Engineer: The target is the transcriptional regulatory protein AfsQ1 from unclassified Bacteroidota, possibly a single domain of it: MKNKGYKLLIVDDEPEIGELLTYNFRKRGFDVMTAANGFSGMKTLEQFLPDVIILDIMMPFVNGINMCKEIKNDPRFKHIPVLFLSATNNDELINAAKEAGGMKFISKPIHLNLLIDMVVKMQQQDHQDVA

The starting design is a 78-residue minibinder: SFYMEKEDLEKMSREEKIKFFRELLREVIGDEQYKPYIEKFKSYLKRLEKEDSEELEDKLFELIKKILELYFEEFRKQ

Where do they meet?

Analyst: The target offers a hydrophobic surface of Phe39, Met42, Pro60, Phe61, Val62 and Phe77, with polar residues including Asn37, Lys43, Glu46, Asn66 and Glu70. The binder covers it mainly with its N-terminal loop and helices 2 and 4. All structures and outcomes here are computed predictions, with no binding measured.

Engineer: The first candidate combines S1H, F2N and Y71W. In the binder's loop, Ser1 has no steady contact and Phe2 meets target Asn66. Tyr71, on helix 4, lies against the target's Phe39 and Lys43 and hydrogen-bonds to its Glu46 and Met42 backbone. Is predicted binding tighter or looser?

Analyst: Looser, and the binder cannot be placed reliably. Tryptophan lacks tyrosine's hydroxyl, which may matter, but the loop changes could contribute too. The start remains the working design.

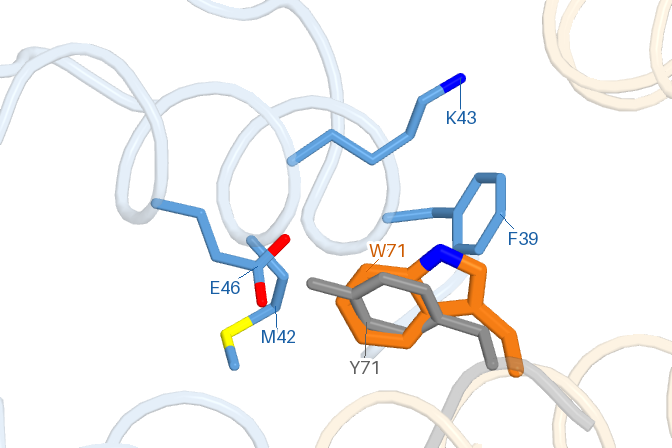
Y71W beside target Phe39, Met42, Lys43 and Glu46, with the old side chain gray, the new one orange and target residues blue. Throughout, dashed lines are the polar contacts of just the one model drawn; a bond that most other predictions lack is treated as absent in the text.

Engineer: Take F2K, M4L and F75R. Binder Phe2 touches target Asn66, and binder Met4 pairs backbones with target Phe61. On helix 4, Phe75 nestles among the target's Met42, Glu46, Glu70, Asp74 and Phe77. Does this candidate lose predicted affinity?

Analyst: Yes, a great deal, and its position is uncertain. Arginine might seem suited to those acidic neighbours, but it probably replaces a ring poorly against target Met42 and Phe77. Its effect isn't isolated here.

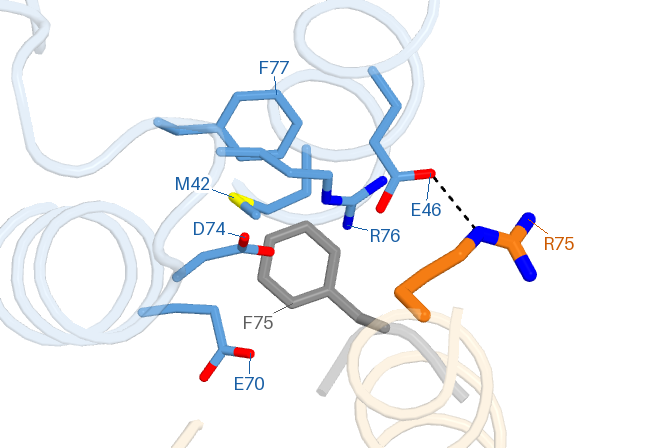
F75R among target Met42, Glu46, Glu70, Asp74, Arg76 and Phe77.

Engineer: F20L alters a helix 2 ring that touches target Asn37, Pro60 and Phe61. Should we expect the target to be bound less tightly?

Analyst: No, more tightly in the prediction, so F20L enters the working design. Leucine keeps target Pro60 and Phe61 but gives up Asn37, and binder Met12 leaves Pro60. The contacts don't explain the gain, though a smaller hydrophobe may fit more easily.

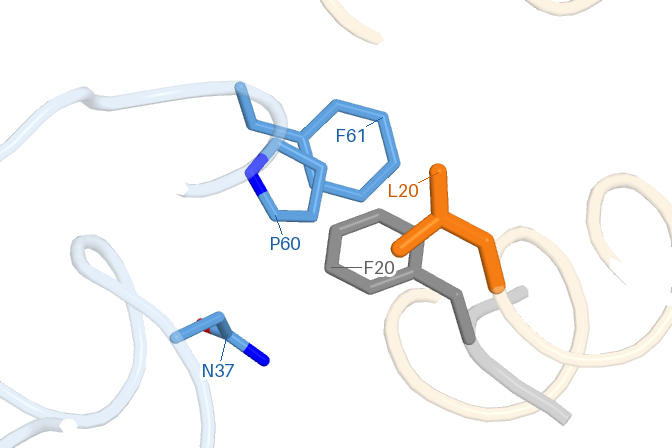
F20L beside target Asn37, Pro60 and Phe61.

Engineer: What about F2N, Y71N and F72K? The binder's Phe2 backbone bonds to target Asn66, its Tyr71 to target Met42 and Glu46, and its Phe72 rests on target Met42, Val62 and Glu70. Do these improve modelled binding, or are they a liability?

Analyst: They're a serious predicted liability, with no dependable arrangement. Making adjacent helix 4 aromatics polar probably strips cover from the hydrophobic surface.

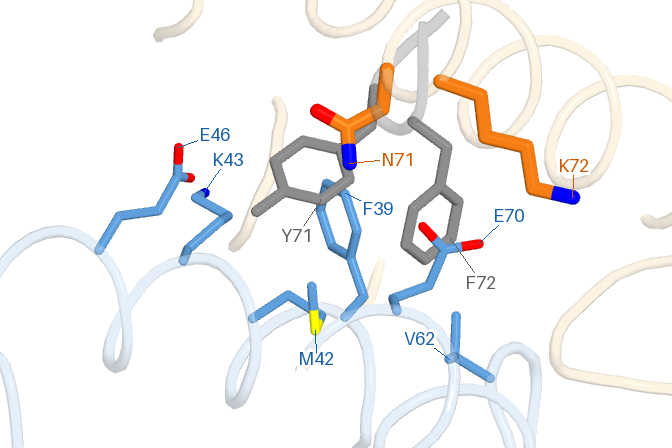
Y71N and F72K laid onto the earlier design's pose, near target Phe39, Met42, Glu46, Val62 and Glu70.

Engineer: If F72Y alone went in, altering that ring against target Met42, Val62 and Glu70, would the modelled complex be more or less stable?

Analyst: Much less stable, with no settled placement, so binder Phe72 stays. The only addition is a hydroxyl, which suggests the spot lacks either room or a hydrogen-bond partner for it.

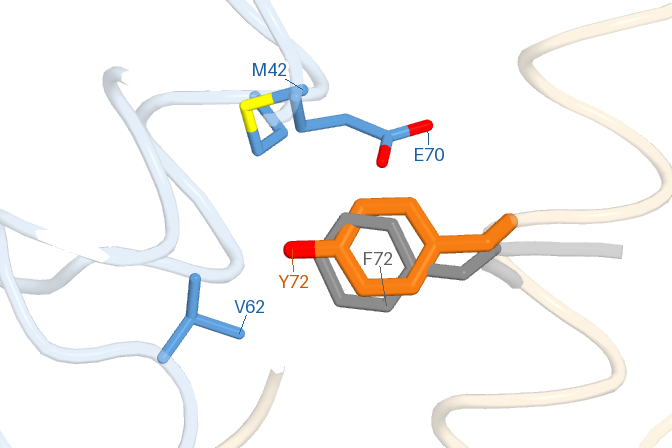
F72Y beside target Met42, Val62 and Glu70.

Engineer: Next are Y3F, E27G and R76Y. Binder Tyr3 grazes the target around Phe61 and Asn66. Glu27, on helix 2, touches target Phe39, hydrogen-bonds to Ser40 and forms a salt bridge with Lys43. Binder Arg76 pairs with target Glu70. Tighter or looser than the working design?

Analyst: Far looser by prediction, and the contacts can't be read. Removing the salt bridges could be costly, and glycine may also weaken the helix.

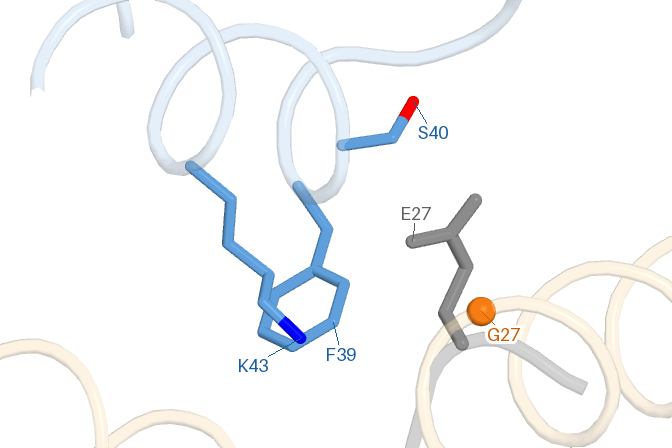
E27G beside target Phe39, Ser40 and Lys43.

Engineer: F2K, L20F and F75R alter, respectively, the contacts with target Asn66, with Pro60 and Phe61, and with the patch around Met42 and Phe77. Is affinity lost?

Analyst: Yes, predicted affinity falls sharply, and no trustworthy pose emerges. This undoes the helpful leucine and repeats F2K and F75R from an earlier loss, again without separating them.

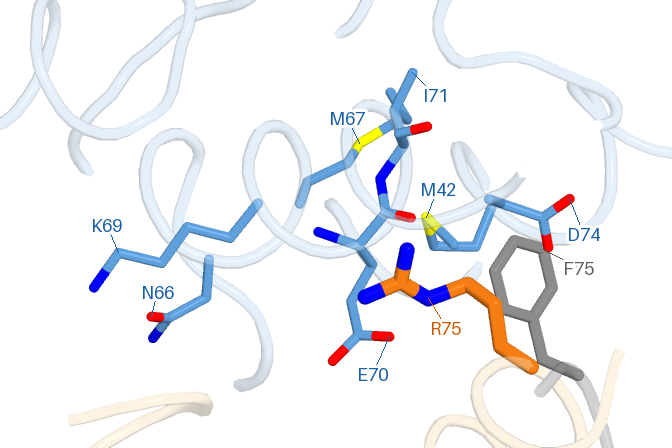
F75R laid onto the earlier design's pose, with target Met42, Asn66, Met67, Lys69, Glu70, Ile71 and Asp74.

Engineer: Consider L24M, E27D and I64T. On helix 2, Leu24 touches target Phe39 and Phe61, while binder Glu27 engages target Phe39, Ser40 and Lys43. On helix 4, Ile64 meets target Phe61. Will the target be held less tightly?

Analyst: No, it's predicted to be held more tightly, and all are carried forward. Methionine and threonine keep the same aromatic partners. The shorter Asp27 loses target Ser40 and the Lys43 salt bridge, keeps Phe39 and the backbone bond to Lys43, and gains a hydrogen bond to target Asn37. That exchange may help, but no single change can take the credit.

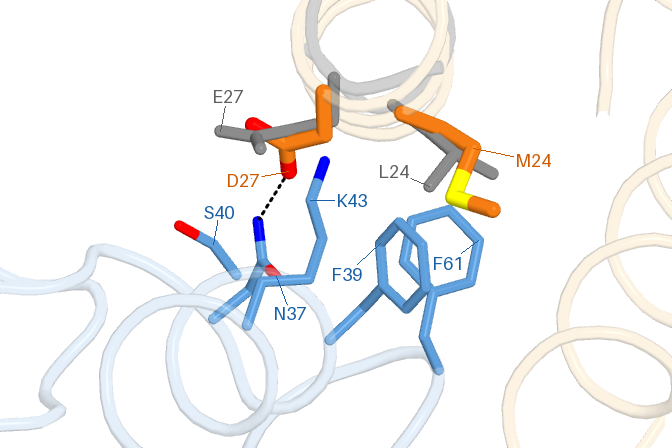
E27D and L24M beside target Asn37, Phe39, Ser40, Lys43 and Phe61.

Engineer: T64D replaces that threonine against target Phe61. Is it an improvement or a liability?

Analyst: A liability for computed binding, so threonine stays. Aspartate still reaches target Phe61, and binder Phe2 picks up target Val62. Isoleucine and threonine are both accommodated here, so the likely cost is burying a charge against a ring.

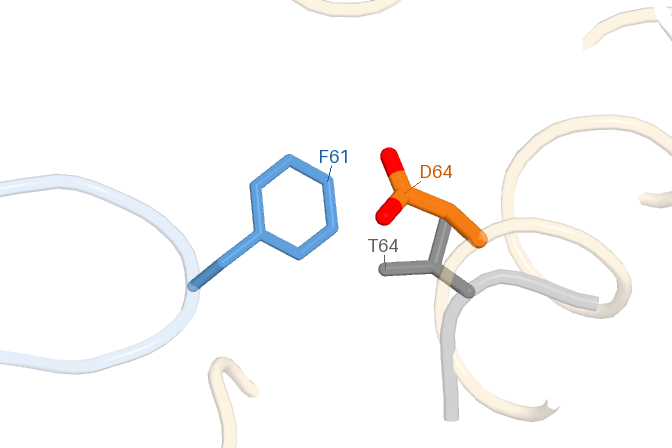
T64D beside target Phe61.

Engineer: Suppose Y3L, Y71E and F72H go in. Binder Tyr3 skims target Phe61 and Asn66, while binder Tyr71 and Phe72 cover target Met42 and its surroundings. Is the complex more or less stable?

Analyst: Far less stable in the model, with no clear docking. Glutamate would sit near target Glu46 and might repel it, while histidine offers a smaller, more polar ring.

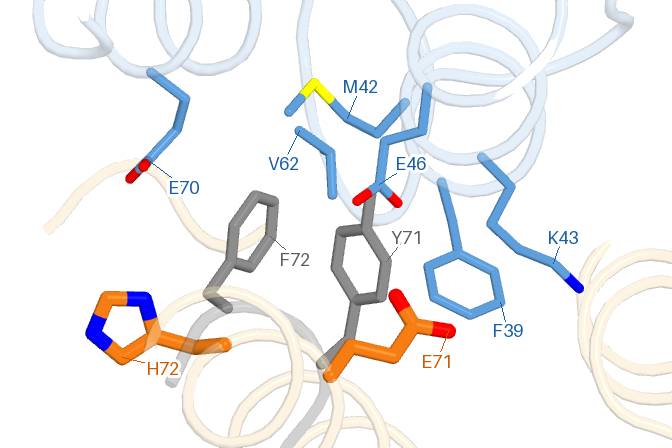
Y71E and F72H laid onto the earlier design's pose, near target Phe39, Met42, Glu46, Val62 and Glu70.

Engineer: L20V and M24R both fall on helix 2, where Leu20 touches target Pro60 and Phe61, and binder Met24 spans target Phe39 and Phe61. Is this a tighter or a looser binder?

Analyst: It's predicted to be much looser, and its placement is unresolved. Arginine probably brings charge into an aromatic patch, and valine may be too short.

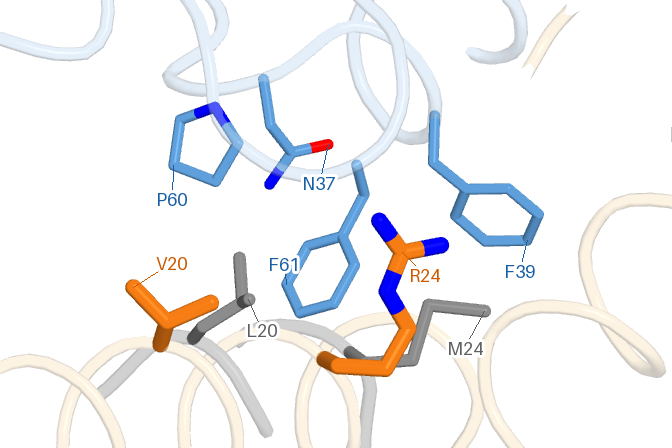
M24R and L20V beside target Asn37, Phe39, Pro60 and Phe61.

Engineer: Now M4L with Y71K. Binder Met4 lies along target Pro60 and Phe61, and binder Tyr71 bonds to target Met42 and Glu46. Does the candidate lose affinity?

Analyst: Yes, the computed loss is large, leaving no reliable interface. Lysine could in principle pair with target Glu46, but probably can't replace the ring's broad surface. M4L may share the blame.

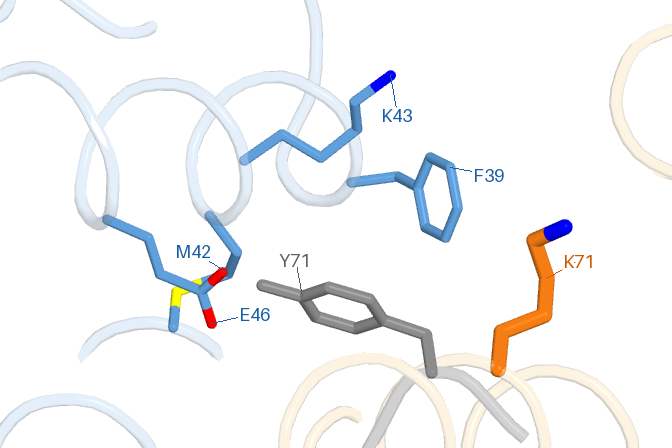
Y71K beside target Phe39, Met42, Lys43 and Glu46.

Engineer: Another candidate has F21W, E23S and Y71H. On helix 2, Phe21 touches target Phe61 and binder Glu23 brushes target Asn37. Binder Tyr71 sits against target Phe39, Met42, Lys43 and Glu46. Will binding be less tight?

Analyst: Yes, much less by prediction, and the geometry is uncertain. Histidine may fall short of tyrosine's hydrogen-bond partners, or tryptophan may crowd target Phe61.

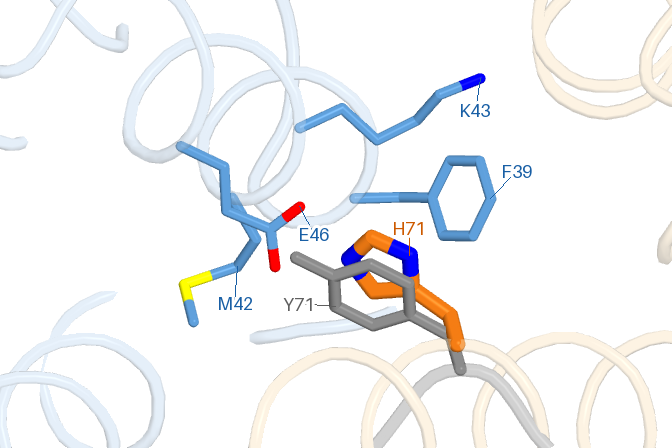
Y71H beside target Phe39, Met42, Lys43 and Glu46.

Engineer: How about F2M, Q33R and I38V? Binder Phe2 contacts target Asn66, while Gln33 and Ile38, on helix 3, have no lasting target contact. Do they help binding or hurt it?

Analyst: They improve predicted binding and join the working design. Binder Met2 keeps the Asn66 contacts and also reaches target Glu70, perhaps through its flexibility. On helix 3, Arg33 only grazes target Lys43, Val38 stays clear, and Tyr34 eases off target Phe39. Methionine is a plausible contributor, but isn't isolated.

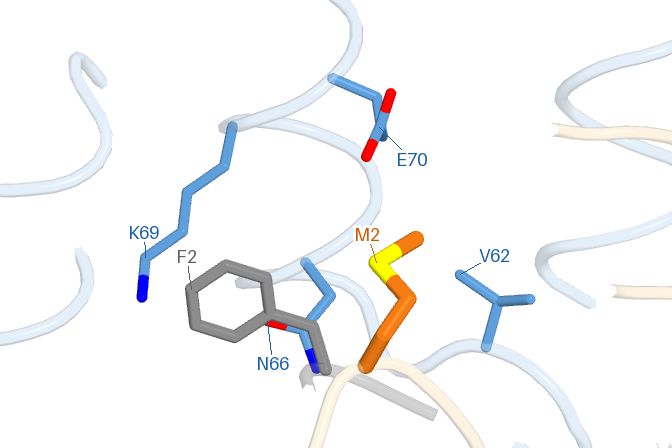
F2M beside target Val62, Asn66, Lys69 and Glu70.

Engineer: M2I alters that contact with target Asn66 and Glu70, and L20M the one with target Pro60 and Phe61. With both, would the complex be more or less stable?

Analyst: Less stable in the model, so neither is kept. Binder Ile2 holds target Asn66 but loses Glu70, while binder Met20 keeps leucine's partners. Isoleucine's shorter reach may be responsible, though a poorer fit at position 20 is also possible.

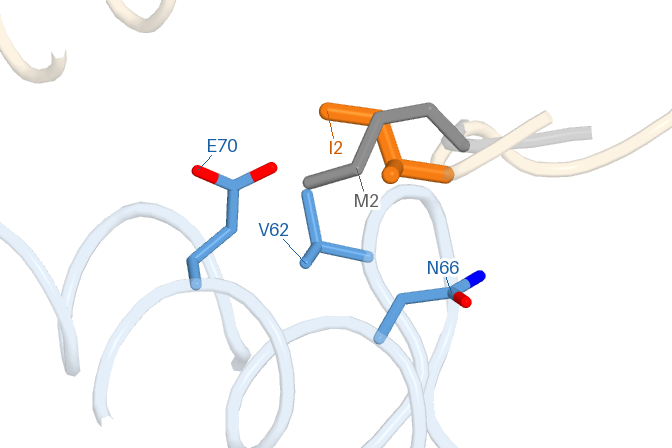
M2I beside target Val62, Asn66 and Glu70.

Engineer: Take S1R, L68Y and Y71V. The binder's Ser1 backbone now bonds to target Asn66. On helix 4, Leu68 spans target Phe39 and Phe61, and binder Tyr71 still bonds to target Met42 and Glu46. Tighter or looser?

Analyst: Far looser, the prediction says, without a credible pose. Tyrosine may be too bulky at 68, and valine at 71 supplies neither ring nor hydroxyl.

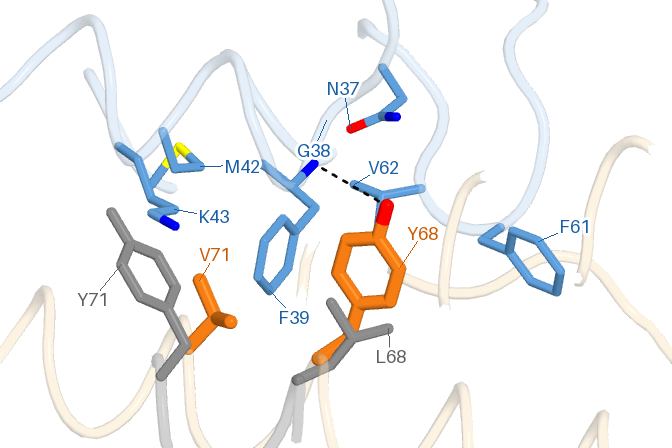
L68Y and Y71V near target Phe39, Met42, Lys43, Phe61 and Val62.

Engineer: E23M and Y34F affect light contacts: binder Glu23 skims target Asn37 and Pro60, and binder Tyr34 skims target Phe39. Does this candidate lose affinity?

Analyst: No, it gains predicted affinity, and both are kept. Binder Met23 settles against target Asn37, Pro60 and Phe61, and binder Phe34 against target Phe39. Together they probably extend the hydrophobic contact at its edges.

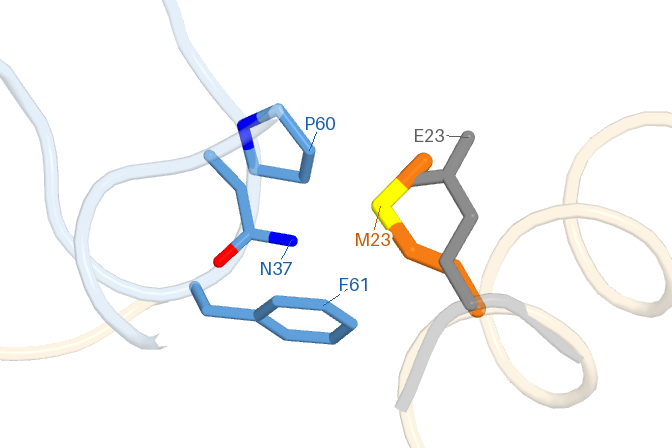
E23M beside target Asn37, Pro60 and Phe61.

Engineer: Then M23R, L68V and F75N. Binder Met23 covers target Asn37, Pro60 and Phe61; binder Leu68 meets target Phe39 and Phe61; and binder Phe75 meets target Met42, Glu46, Asp74 and Phe77. Improvement or liability?

Analyst: A large liability for predicted binding. Arginine shifts to target Ala36, valine trades target Phe61 for Val62, and asparagine hydrogen-bonds to target Glu46 without the ring's packing. Elsewhere, binder Asp27 switches from target Asn37 to Ser40. The new contacts apparently can't repay the lost hydrophobic cover.

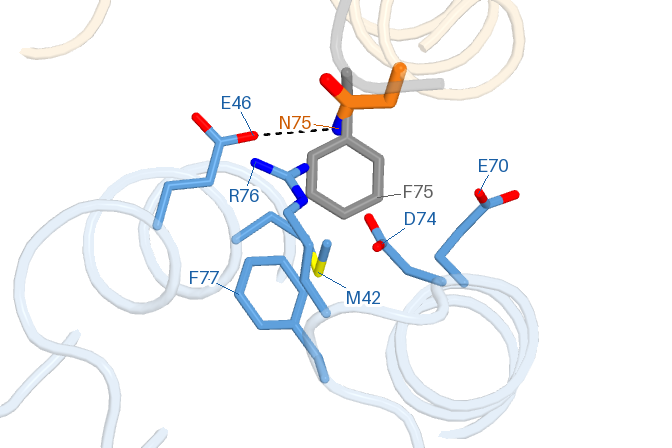
F75N among target Met42, Glu46, Glu70, Asp74, Arg76 and Phe77.

Engineer: Which design comes out best?

Analyst: The one carrying F2M, F20L, E23M, L24M, E27D, Q33R, Y34F, I38V and I64T. It is predicted to bind far better than the start, with a confidently modelled interface: SMYMEKEDLEKMSREEKIKLFRMMLRDVIGDERFKPYVEKFKSYLKRLEKEDSEELEDKLFELTKKILELYFEEFRKQ

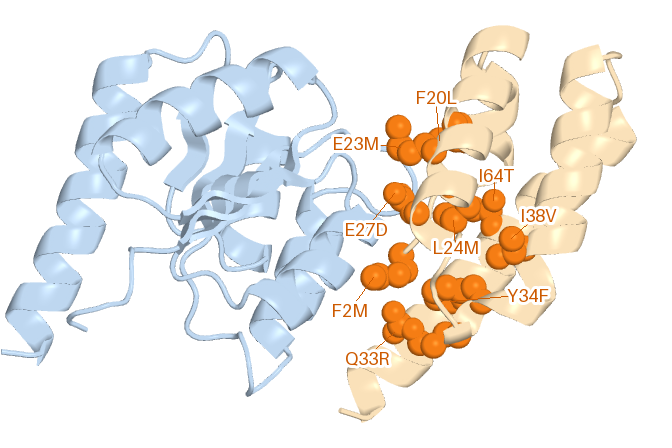
The whole final complex, with the target pale blue, the binder pale orange and side chains that differ from the start as orange spheres.

Engineer: So what does this target want from a binder?

Analyst: The predictions favor an aromatic face on helix 4: Tyr71 bonding to target Glu46 and the Met42 backbone, with binder Phe72 and Phe75 against that same methionine. Every candidate altering these rings fares worse, though only F72Y isolates one.

Around target Phe39, Pro60 and Phe61, they favor the binder's hydrophobic Leu20, Met23, Met24, Phe34 and Leu68, plus an uncharged residue at 64. At the rim, the binder's Met2 and Met4 make backbone bonds to target Asn66 and Phe61, its Asp27 bonds to target Asn37, and its Asp31 and Arg76 form salt bridges with target Lys43 and Glu70.

They argue against adding a hydroxyl at 72, placing charge against the target's aromatic patch, or trading the helix 4 rings for polar side chains, even where an opposite charge lies nearby.